Side-chain swaps in a minibinder for the carbon-monoxide dehydrogenase small subunit

The target is the small subunit of a bacterial carbon-monoxide dehydrogenase.

Target sequence: MNVRFTVNGRTHRIDVEPRTSLADALRDRLGLTGTTLGCEHGVCGSCTVLVDGTAVRSCLTLAVQAEGADIRTVEGLADGDELHPLQEAFAAEHALQCGFCTPGFLMLLAGALAEEPELDRDERRLDAVLASNLCRCTGYAGIRRAAARAAERMRADGD

Starting binder sequence: PSIFDYFSDEQIKRHSKAYIRLLRLMGDEKEFKSEEEVVEFLKNNPQYDMIALIFPPEKYKNQ

In silico complex, binder last:
């Protein structure tokens, strides 16, 4: 089946089997391996990408279901060598150890902070957002600090 | 598995400025004199392999 969508600002037309997941299409057809695959059952969230600005688990989305969508992956967070505030914040706050969960959290927070710029100031709401993804290598304290650091910069840059 | 199992030296060199900034943010203040030196540093310091999960180089397969 032929499917057309935009990934990180580039339009792609690919021919996929009907059961091909969006994650498999991104990794295997487009070579965008920054989308990590943890469980492939939607539980861990490591496969999180943005589809039309909304965080989704790409392993639970069929590539054909993404027809006409605007998709963002971790490779598209930066603008050339200009890092996204979340990428800088994760490095600065040491919000990773093995890093396997990191691309999923980056995309989860990118979508959430774009919609809720004050998310970091509502501790219960931030925790609810972060709870959708599992991380076994870190505690969530570093990720919370990174979210707050990034949110402050994104609000400042938006001025 | 190393960052260089997934990305070529050239892909890393192309983004050396971003990797230098990530290394500084993580607390490493080494000064690099060339893009080749950044690649060499990453090859010799595998504790930083995870920075490719923060900023994976874009490598689109040709369509």
């Amino acid at each position: 089946m032929n499917v057309r969508f935009t990934v990180n600002g580039r339009t792609h037309r690919i021919d996929v089997e009907p059961r091909t997941s969006l994650a498999d299409a991104l990794r295997d057809r487009l070579g965008l391996t920054g989308t990590t695959l943890g469980c492939e059952h939607g539980v861990c969230g490591s496969c999180t990408v943005l589809v039309d600005g909304t965080a989704v688990r790409s392993c639970l989305t069929l590539a054909v279901q993404a027809e006409g969508a605007d998709i963002r992956t971790v490779e598209g967070l930066a603008d050339g060598d200009e890092l996204h505030p979340l990428q800088e914040a994760f490095a600065a706050e040491h919000a990773l150890q093995c890093g396997f969960c990191t691309p999923g959290f980056l995309m989860l927070l990118a979508g959430a902070l774009a919609e809720e710029p004050e998310l970091d100031r509502d501790e219960r709401r931030l925790d609810a957002v972060l709870a959708s993804n599992l991380c076994r290598c870190t505690g969530y304290a570093g990720i919370r600090r990174a979210a707050a650091r990034a949110a402050e910069r994104m609000r400042a840059d938006g001025d | 598995p190393s960052i260089f199992d997934y990305f070529s030296d050239e892909q890393i060199k192309r983004h050396s400025k971003a990797y230098i900034r990530l290394l500084r943010l993580m607390g490493d203040e080494k000064e690099f004199k060339s893009e080749e030196e950044v690649v060499e540093f990453l090859k010799n310091n595998p504790q930083y392999d995870m920075i490719a999960l923060i900023f994976p180089p874009e490598k689109y397969k040709n369509q």

Every structure and binding outcome described here is predicted by computation; none is measured.

1. The first variant combines H15F, L25G and E58R, and computed binding falls far below that of the starting design. In the binder's first helix, H15 originally hydrogen-bonds to target D81 and L25 rests against target E88, A91 and A92, while loop residue E58 only grazes the target. Phenylalanine cannot form that hydrogen bond, and glycine gives up leucine's nonpolar surface. The variant has no reliable predicted placement, and the blame cannot be divided. The starting design remains the incumbent.

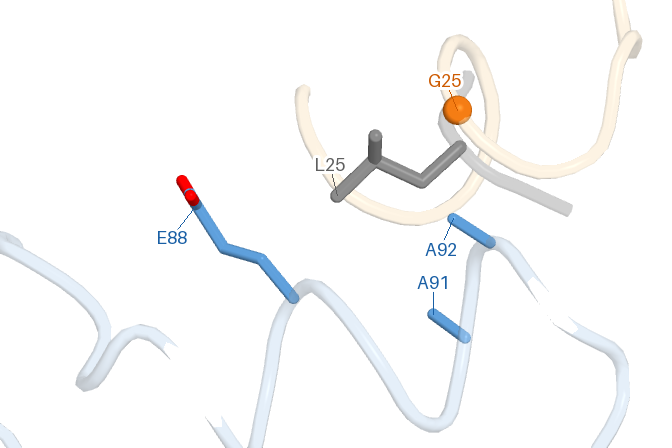
L25G overlaid on the earlier pose by target E88, A91 and A92, with the old side chain gray, the new orange and target residues blue. Only one of the repeated predictions is pictured each time, with dashes for its possible hydrogen bonds; the text counts only contacts that most of the models share.

2. With E58A alone, computed binding is essentially unchanged. The binder's glutamate skims target N8, L32 and E75, whereas alanine settles against E75, and binder Y60 gains a hydrogen bond to target N8. Removing one acid from beside another is chemically reasonable, but it brings no clear advantage here, and the incumbent stays.

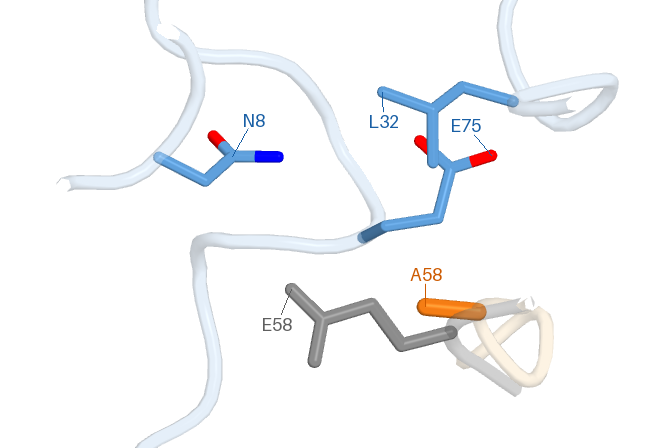
E58A with target N8, L32 and E75.

3. The single swap L25F is computed to be strongly unfavorable. Leucine lies against E88, A91 and A92 on a target helix; with phenylalanine, the binder has no dependable docked position. Alanines present a shallow surface close to the backbone, with little ability to move aside, so the rigid ring is plausibly too bulky. Leucine is retained.

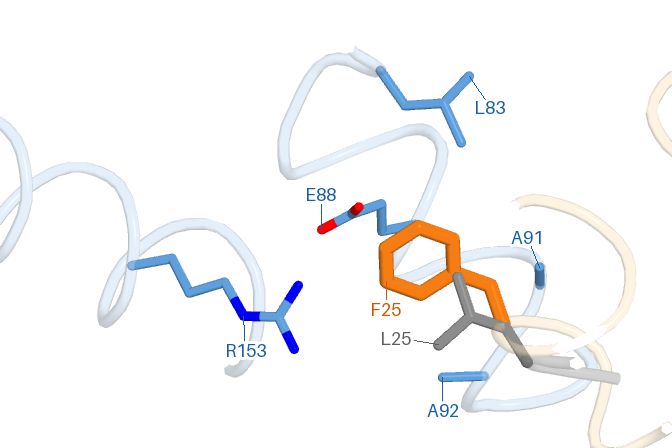
L25F overlaid on the earlier pose, with target L83, E88, A91, A92 and R153.

4. Together, K17R, A18G and Q63N leave computed binding about level. In the first helix, arginine keeps lysine's contact with target D81, but glycine loosens alanine's contact with target D81 and L83, and binder H15 loses its hydrogen bond to D81. The binder's last residue gives up a faint touch on target L30. These contacts appear to have some slack, and none of the swaps is adopted.

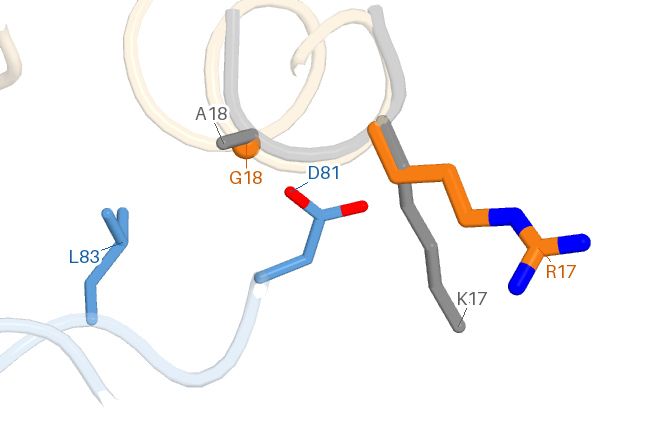
A18G and K17R beside target D81 and L83.

5. The next variant carries M50G, L53H and E58A, and computed binding goes up. In the binder's third helix, methionine's packing against target L96 gives way to glycine's light approach to the target loop from L96 to G99. Histidine keeps leucine's contacts with target G99 and P103 and adds F100, while binder A58 again meets target E75. Since E58A alone is neutral, the gain probably involves the helix swaps, perhaps through a flat ring fitting the loop or through reduced bulk beside it, though neither is isolated. All three swaps enter the new incumbent.

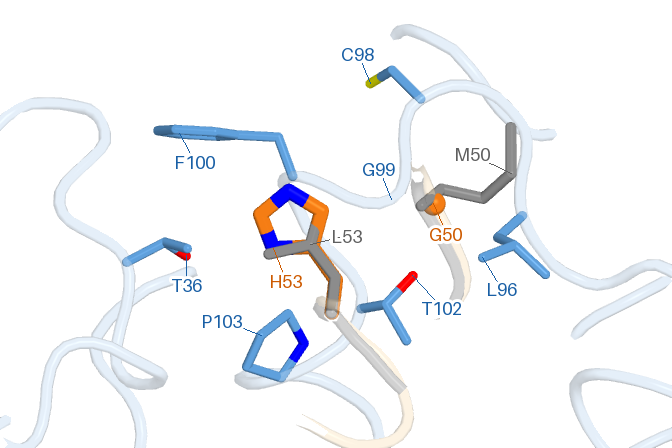
L53H and M50G among target residues including L96, C98, G99, F100 and P103.

6. Computed binding drops steeply with A18Y, R21G and M26V. In the incumbent's first helix, A18 touches target D81, R21 lies along target L83 and forms a salt bridge with E88, and M26 reaches target A91. The variant cannot be placed with confidence. Glycine removes the charge pair and tends to weaken helices, tyrosine adds bulk, and valine shortens the reach, so any of them could contribute. All are discarded.

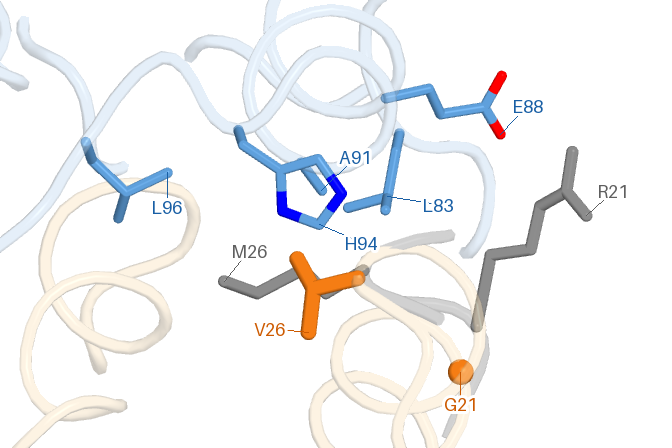
M26V and R21G with target L83, E88, A91, H94 and L96.

7. E37D makes no appreciable difference to computed binding. This position in the binder's second helix has no lasting contact with the target as either glutamate or aspartate. The swap also preserves the charge, which fits the flat result, and the incumbent keeps E37.

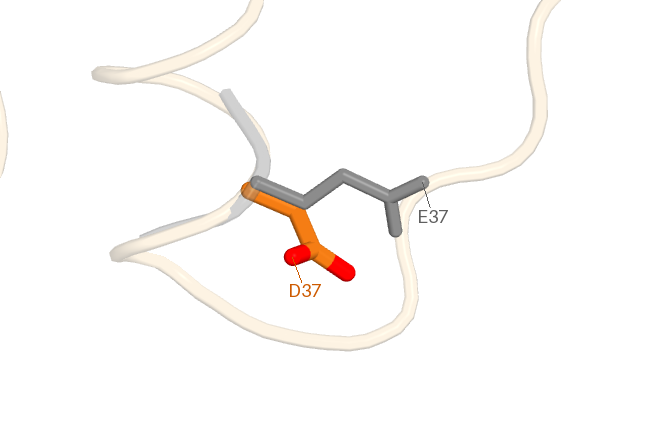
E37D, with no target residue near enough to draw.

8. The combination of L22F, F55A and Q63N is computed to be highly unfavorable. In the incumbent, L22 of the first helix and F55 of the closing loop converge on target L83, and F55 also meets target A78. The variant yields no trustworthy bound arrangement. Enlarging one member of this nonpolar cluster while truncating another probably spoils the fit. Q63N, at a position that only brushes target R10, is a weaker suspect because it also appears in neutral variant 4. The incumbent stands.

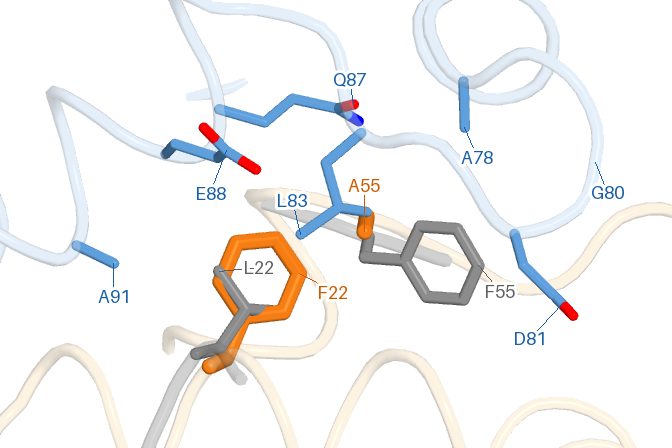
L22F and F55A with target residues including A78, L83 and Q87.

9. Q11E raises computed binding. Neither glutamine nor glutamate at this position in the binder's first helix holds a steady contact with the target, so the contacts do not explain the gain. An effect of the added charge on the helix or on longer-range electrostatics is possible, but remains conjecture. The variant becomes the incumbent.

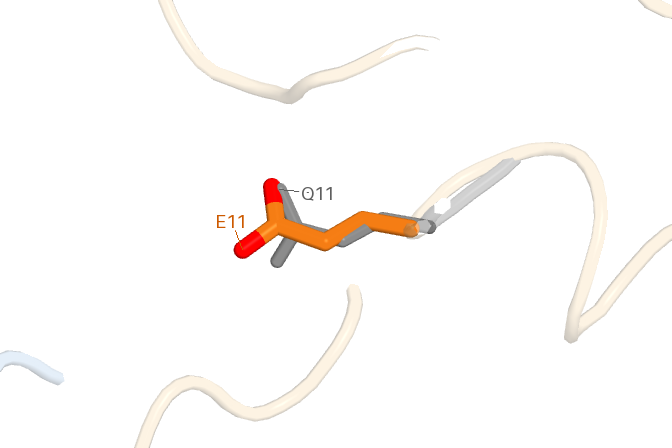
Q11E, with no target residue within drawing range.

10. With A18W, I54H and K61Q, computed binding goes down sharply. The incumbent's I54, in the third helix, nestles against target Q87, A91 and L96 and makes a backbone hydrogen bond to Q87. Its loop residue K61 hydrogen-bonds to the backbone of target D28 and L30, and its A18 adjoins target D81. No convincing complex emerges for the variant. A polar histidine in a largely nonpolar site and a tryptophan in an alanine's space are both plausible causes, although no swap is isolated. None is kept.

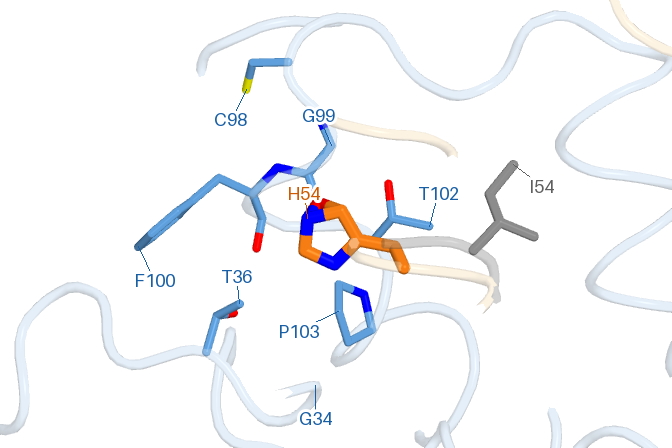
I54H with target residues including C98, G99, F100, T102 and P103.

11. Computed binding holds steady under E35A. The position lies in the binder's second helix and makes no persistent target contact before or after the swap. Its negative charge appears dispensable for recognition, and the incumbent is unchanged.

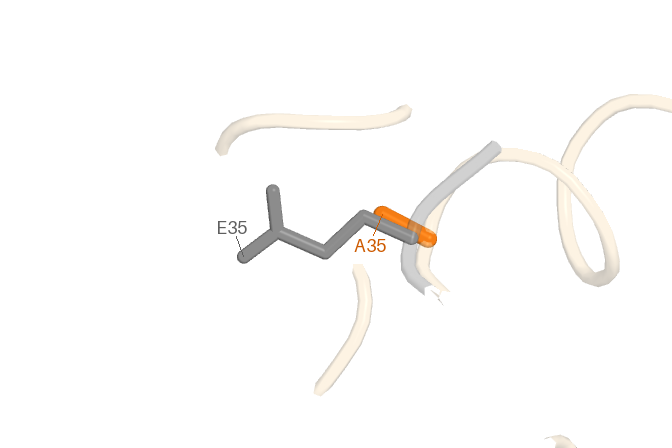
E35A, too far from the target for any target residue to appear.

12. H15K, R21N and I54A together bring a large fall in computed binding. Lysine merely grazes target D81, where histidine donates or accepts a hydrogen bond. The shorter asparagine loses both the salt bridge to target E88 and the contact with L83. Alanine preserves the backbone hydrogen bond to target Q87 and still meets L96, but no longer packs against Q87 or A91. The binder shifts, its K17 and A18 leaving target D81 and its L25 leaving target A92. The damage is probably shared, and the variant is set aside.

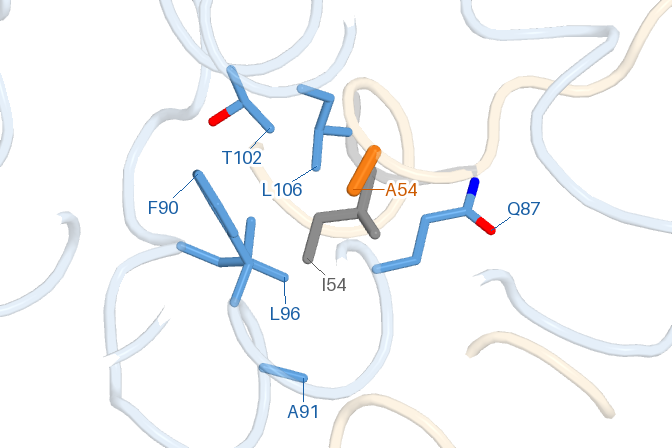
I54A with target Q87, F90, A91, L96, T102 and L106.

13. A variant with K17P, L25V and Y60F is computed to be unfavorable. Proline still touches target D81, though it may strain the first helix. Valine keeps target A91 and A92 but falls short of E88. In the closing loop, phenylalanine lacks tyrosine's hydroxyl: the hydrogen bond to target N8 disappears, and packing against target R10, H12 and L32 dwindles to a light touch on R10 and L30. Binder A58 also leaves target E75, and binder K61 loses its backbone bond to target L30. Loosening in either region could account for the decline, and the incumbent remains.

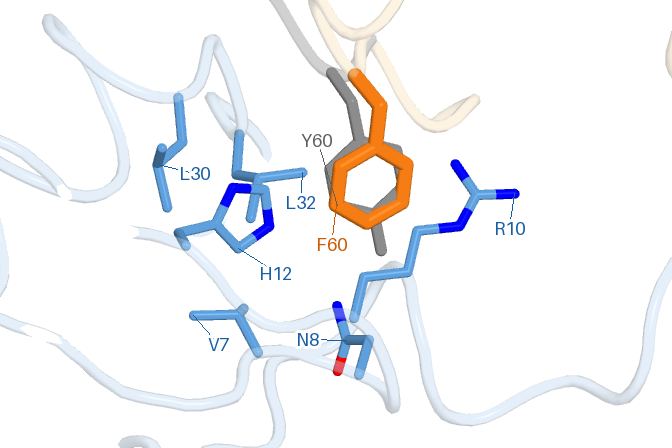
Y60F with target V7, N8, R10, H12, L30 and L32.

14. I51M is computed to be neutral. Isoleucine in the binder's third helix makes only glancing contact with target L96, and methionine makes none that lasts. There seems to be little to lose here, and the longer chain finds nothing new. The swap is not carried forward.

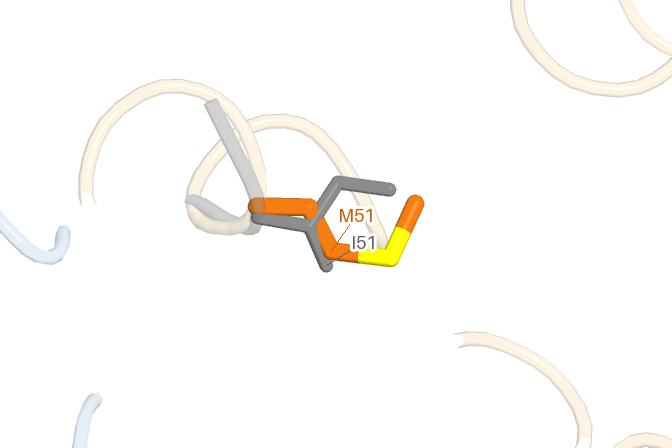
I51M, with no target residue close enough to be shown.

15. When F7Y, Y19L and D28N are introduced in the binder, computed binding goes up. Loop residue F7 skims target T33, a touch that tyrosine drops, while binder positions 19, in the first helix, and 28, in a loop, have no stable target contact in either form. Elsewhere, binder A18 regains target L83 and binder H53 loses target F100, so that ring contact is apparently not essential. The benefit may be indirect, through how the first helix sits, but the contacts single out no swap. All three pass into the incumbent.

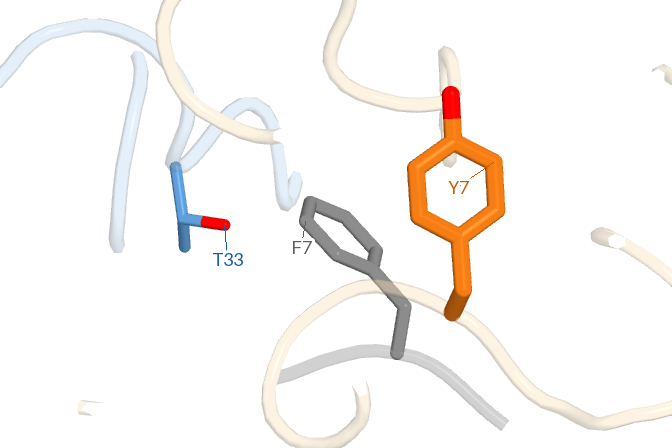
F7Y near target T33.

16. K61W leaves computed binding much as it was. In the binder's closing loop, tryptophan gives up lysine's hydrogen bond to the backbone of target D28 and its contact with R29. It keeps the backbone-to-backbone bond with target L30 and still lies against L30 and G31. The path of the main chain may therefore matter more here than the side chain. Lysine stays.

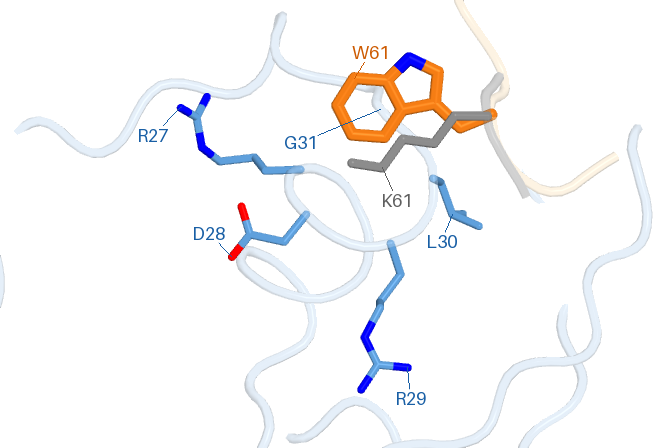
K61W alongside target R27, D28, R29, L30 and G31.

17. G50V produces no clear change in computed binding. Valine turns glycine's faint approach to target L96 and C98 into real packing from the binder's third helix. The added nonpolar contact may be offset by the cost of accommodating a branched side chain, or may simply be worth little. The incumbent keeps glycine.

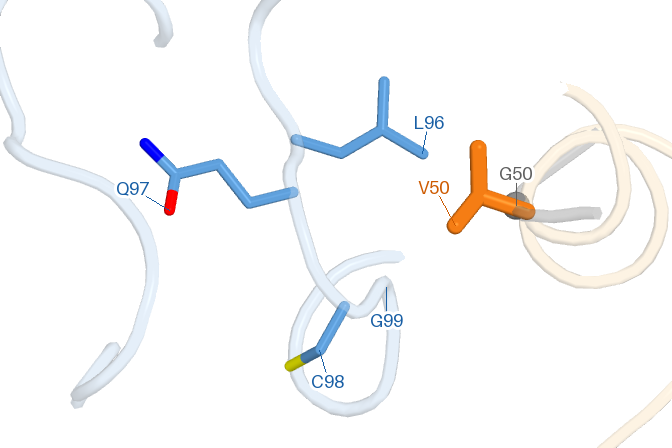
G50V with target L96, Q97, C98 and G99.

18. With R14H, computed binding is about the same. Arginine and histidine at this position in the binder's first helix both sit at the very edge of contact with target D81. The arginine forms no salt bridge there, which may be why its charge is not missed. The swap is not adopted.

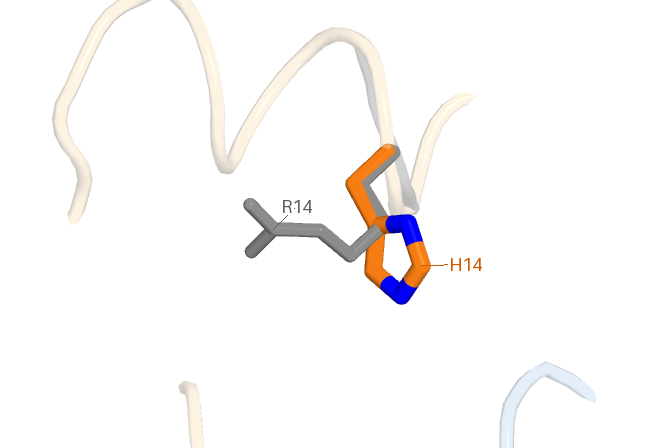
R14H, with no target residue near enough for the close-up.

The best design overall is variant 15, which carries F7Y, Q11E, Y19L, D28N, M50G, L53H and E58A. Its computed binding is far above that of the starting design, and its interface is predicted with confidence.

Final binder sequence: PSIFDYYSDEEIKRHSKALIRLLRLMGNEKEFKSEEEVVEFLKNNPQYDGIAHIFPPAKYKNQ

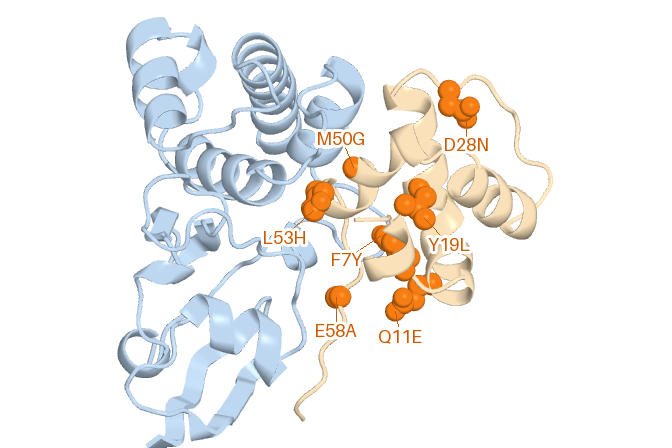
The whole final complex, with the target pale blue, the binder pale orange and side chains that differ from the start as orange spheres.

The predictions favor a binder that covers target L83, A91, A92 and L96 with closely fitted nonpolar side chains: aliphatic L22, L25 and I54, flexible M26 and aromatic F55. Around these they favor a long positive side chain at binder position 21 for target E88, with a hydrogen-bonding H15 and a small residue at 18 facing target D81. Among these positions only 25 is tested alone; the other preferences are inferred from combined swaps.

Further along the binder, the favored pattern has glycine or valine at 50, histidine at 53 against target G99 and P103, and P56 and A58 against target E75. Binder Y60 supplies a ring and a hydroxyl near target N8 and R10, and the backbone at binder position 61 pairs with target L30. Positions away from the interface can also raise computed binding, as Q11E shows.

The predictions disfavor phenylalanine at binder position 25, along with combinations that shrink L25, truncate R21, I54 or F55, make position 54 polar, put a large ring at 18 or remove the hydroxyl of Y60.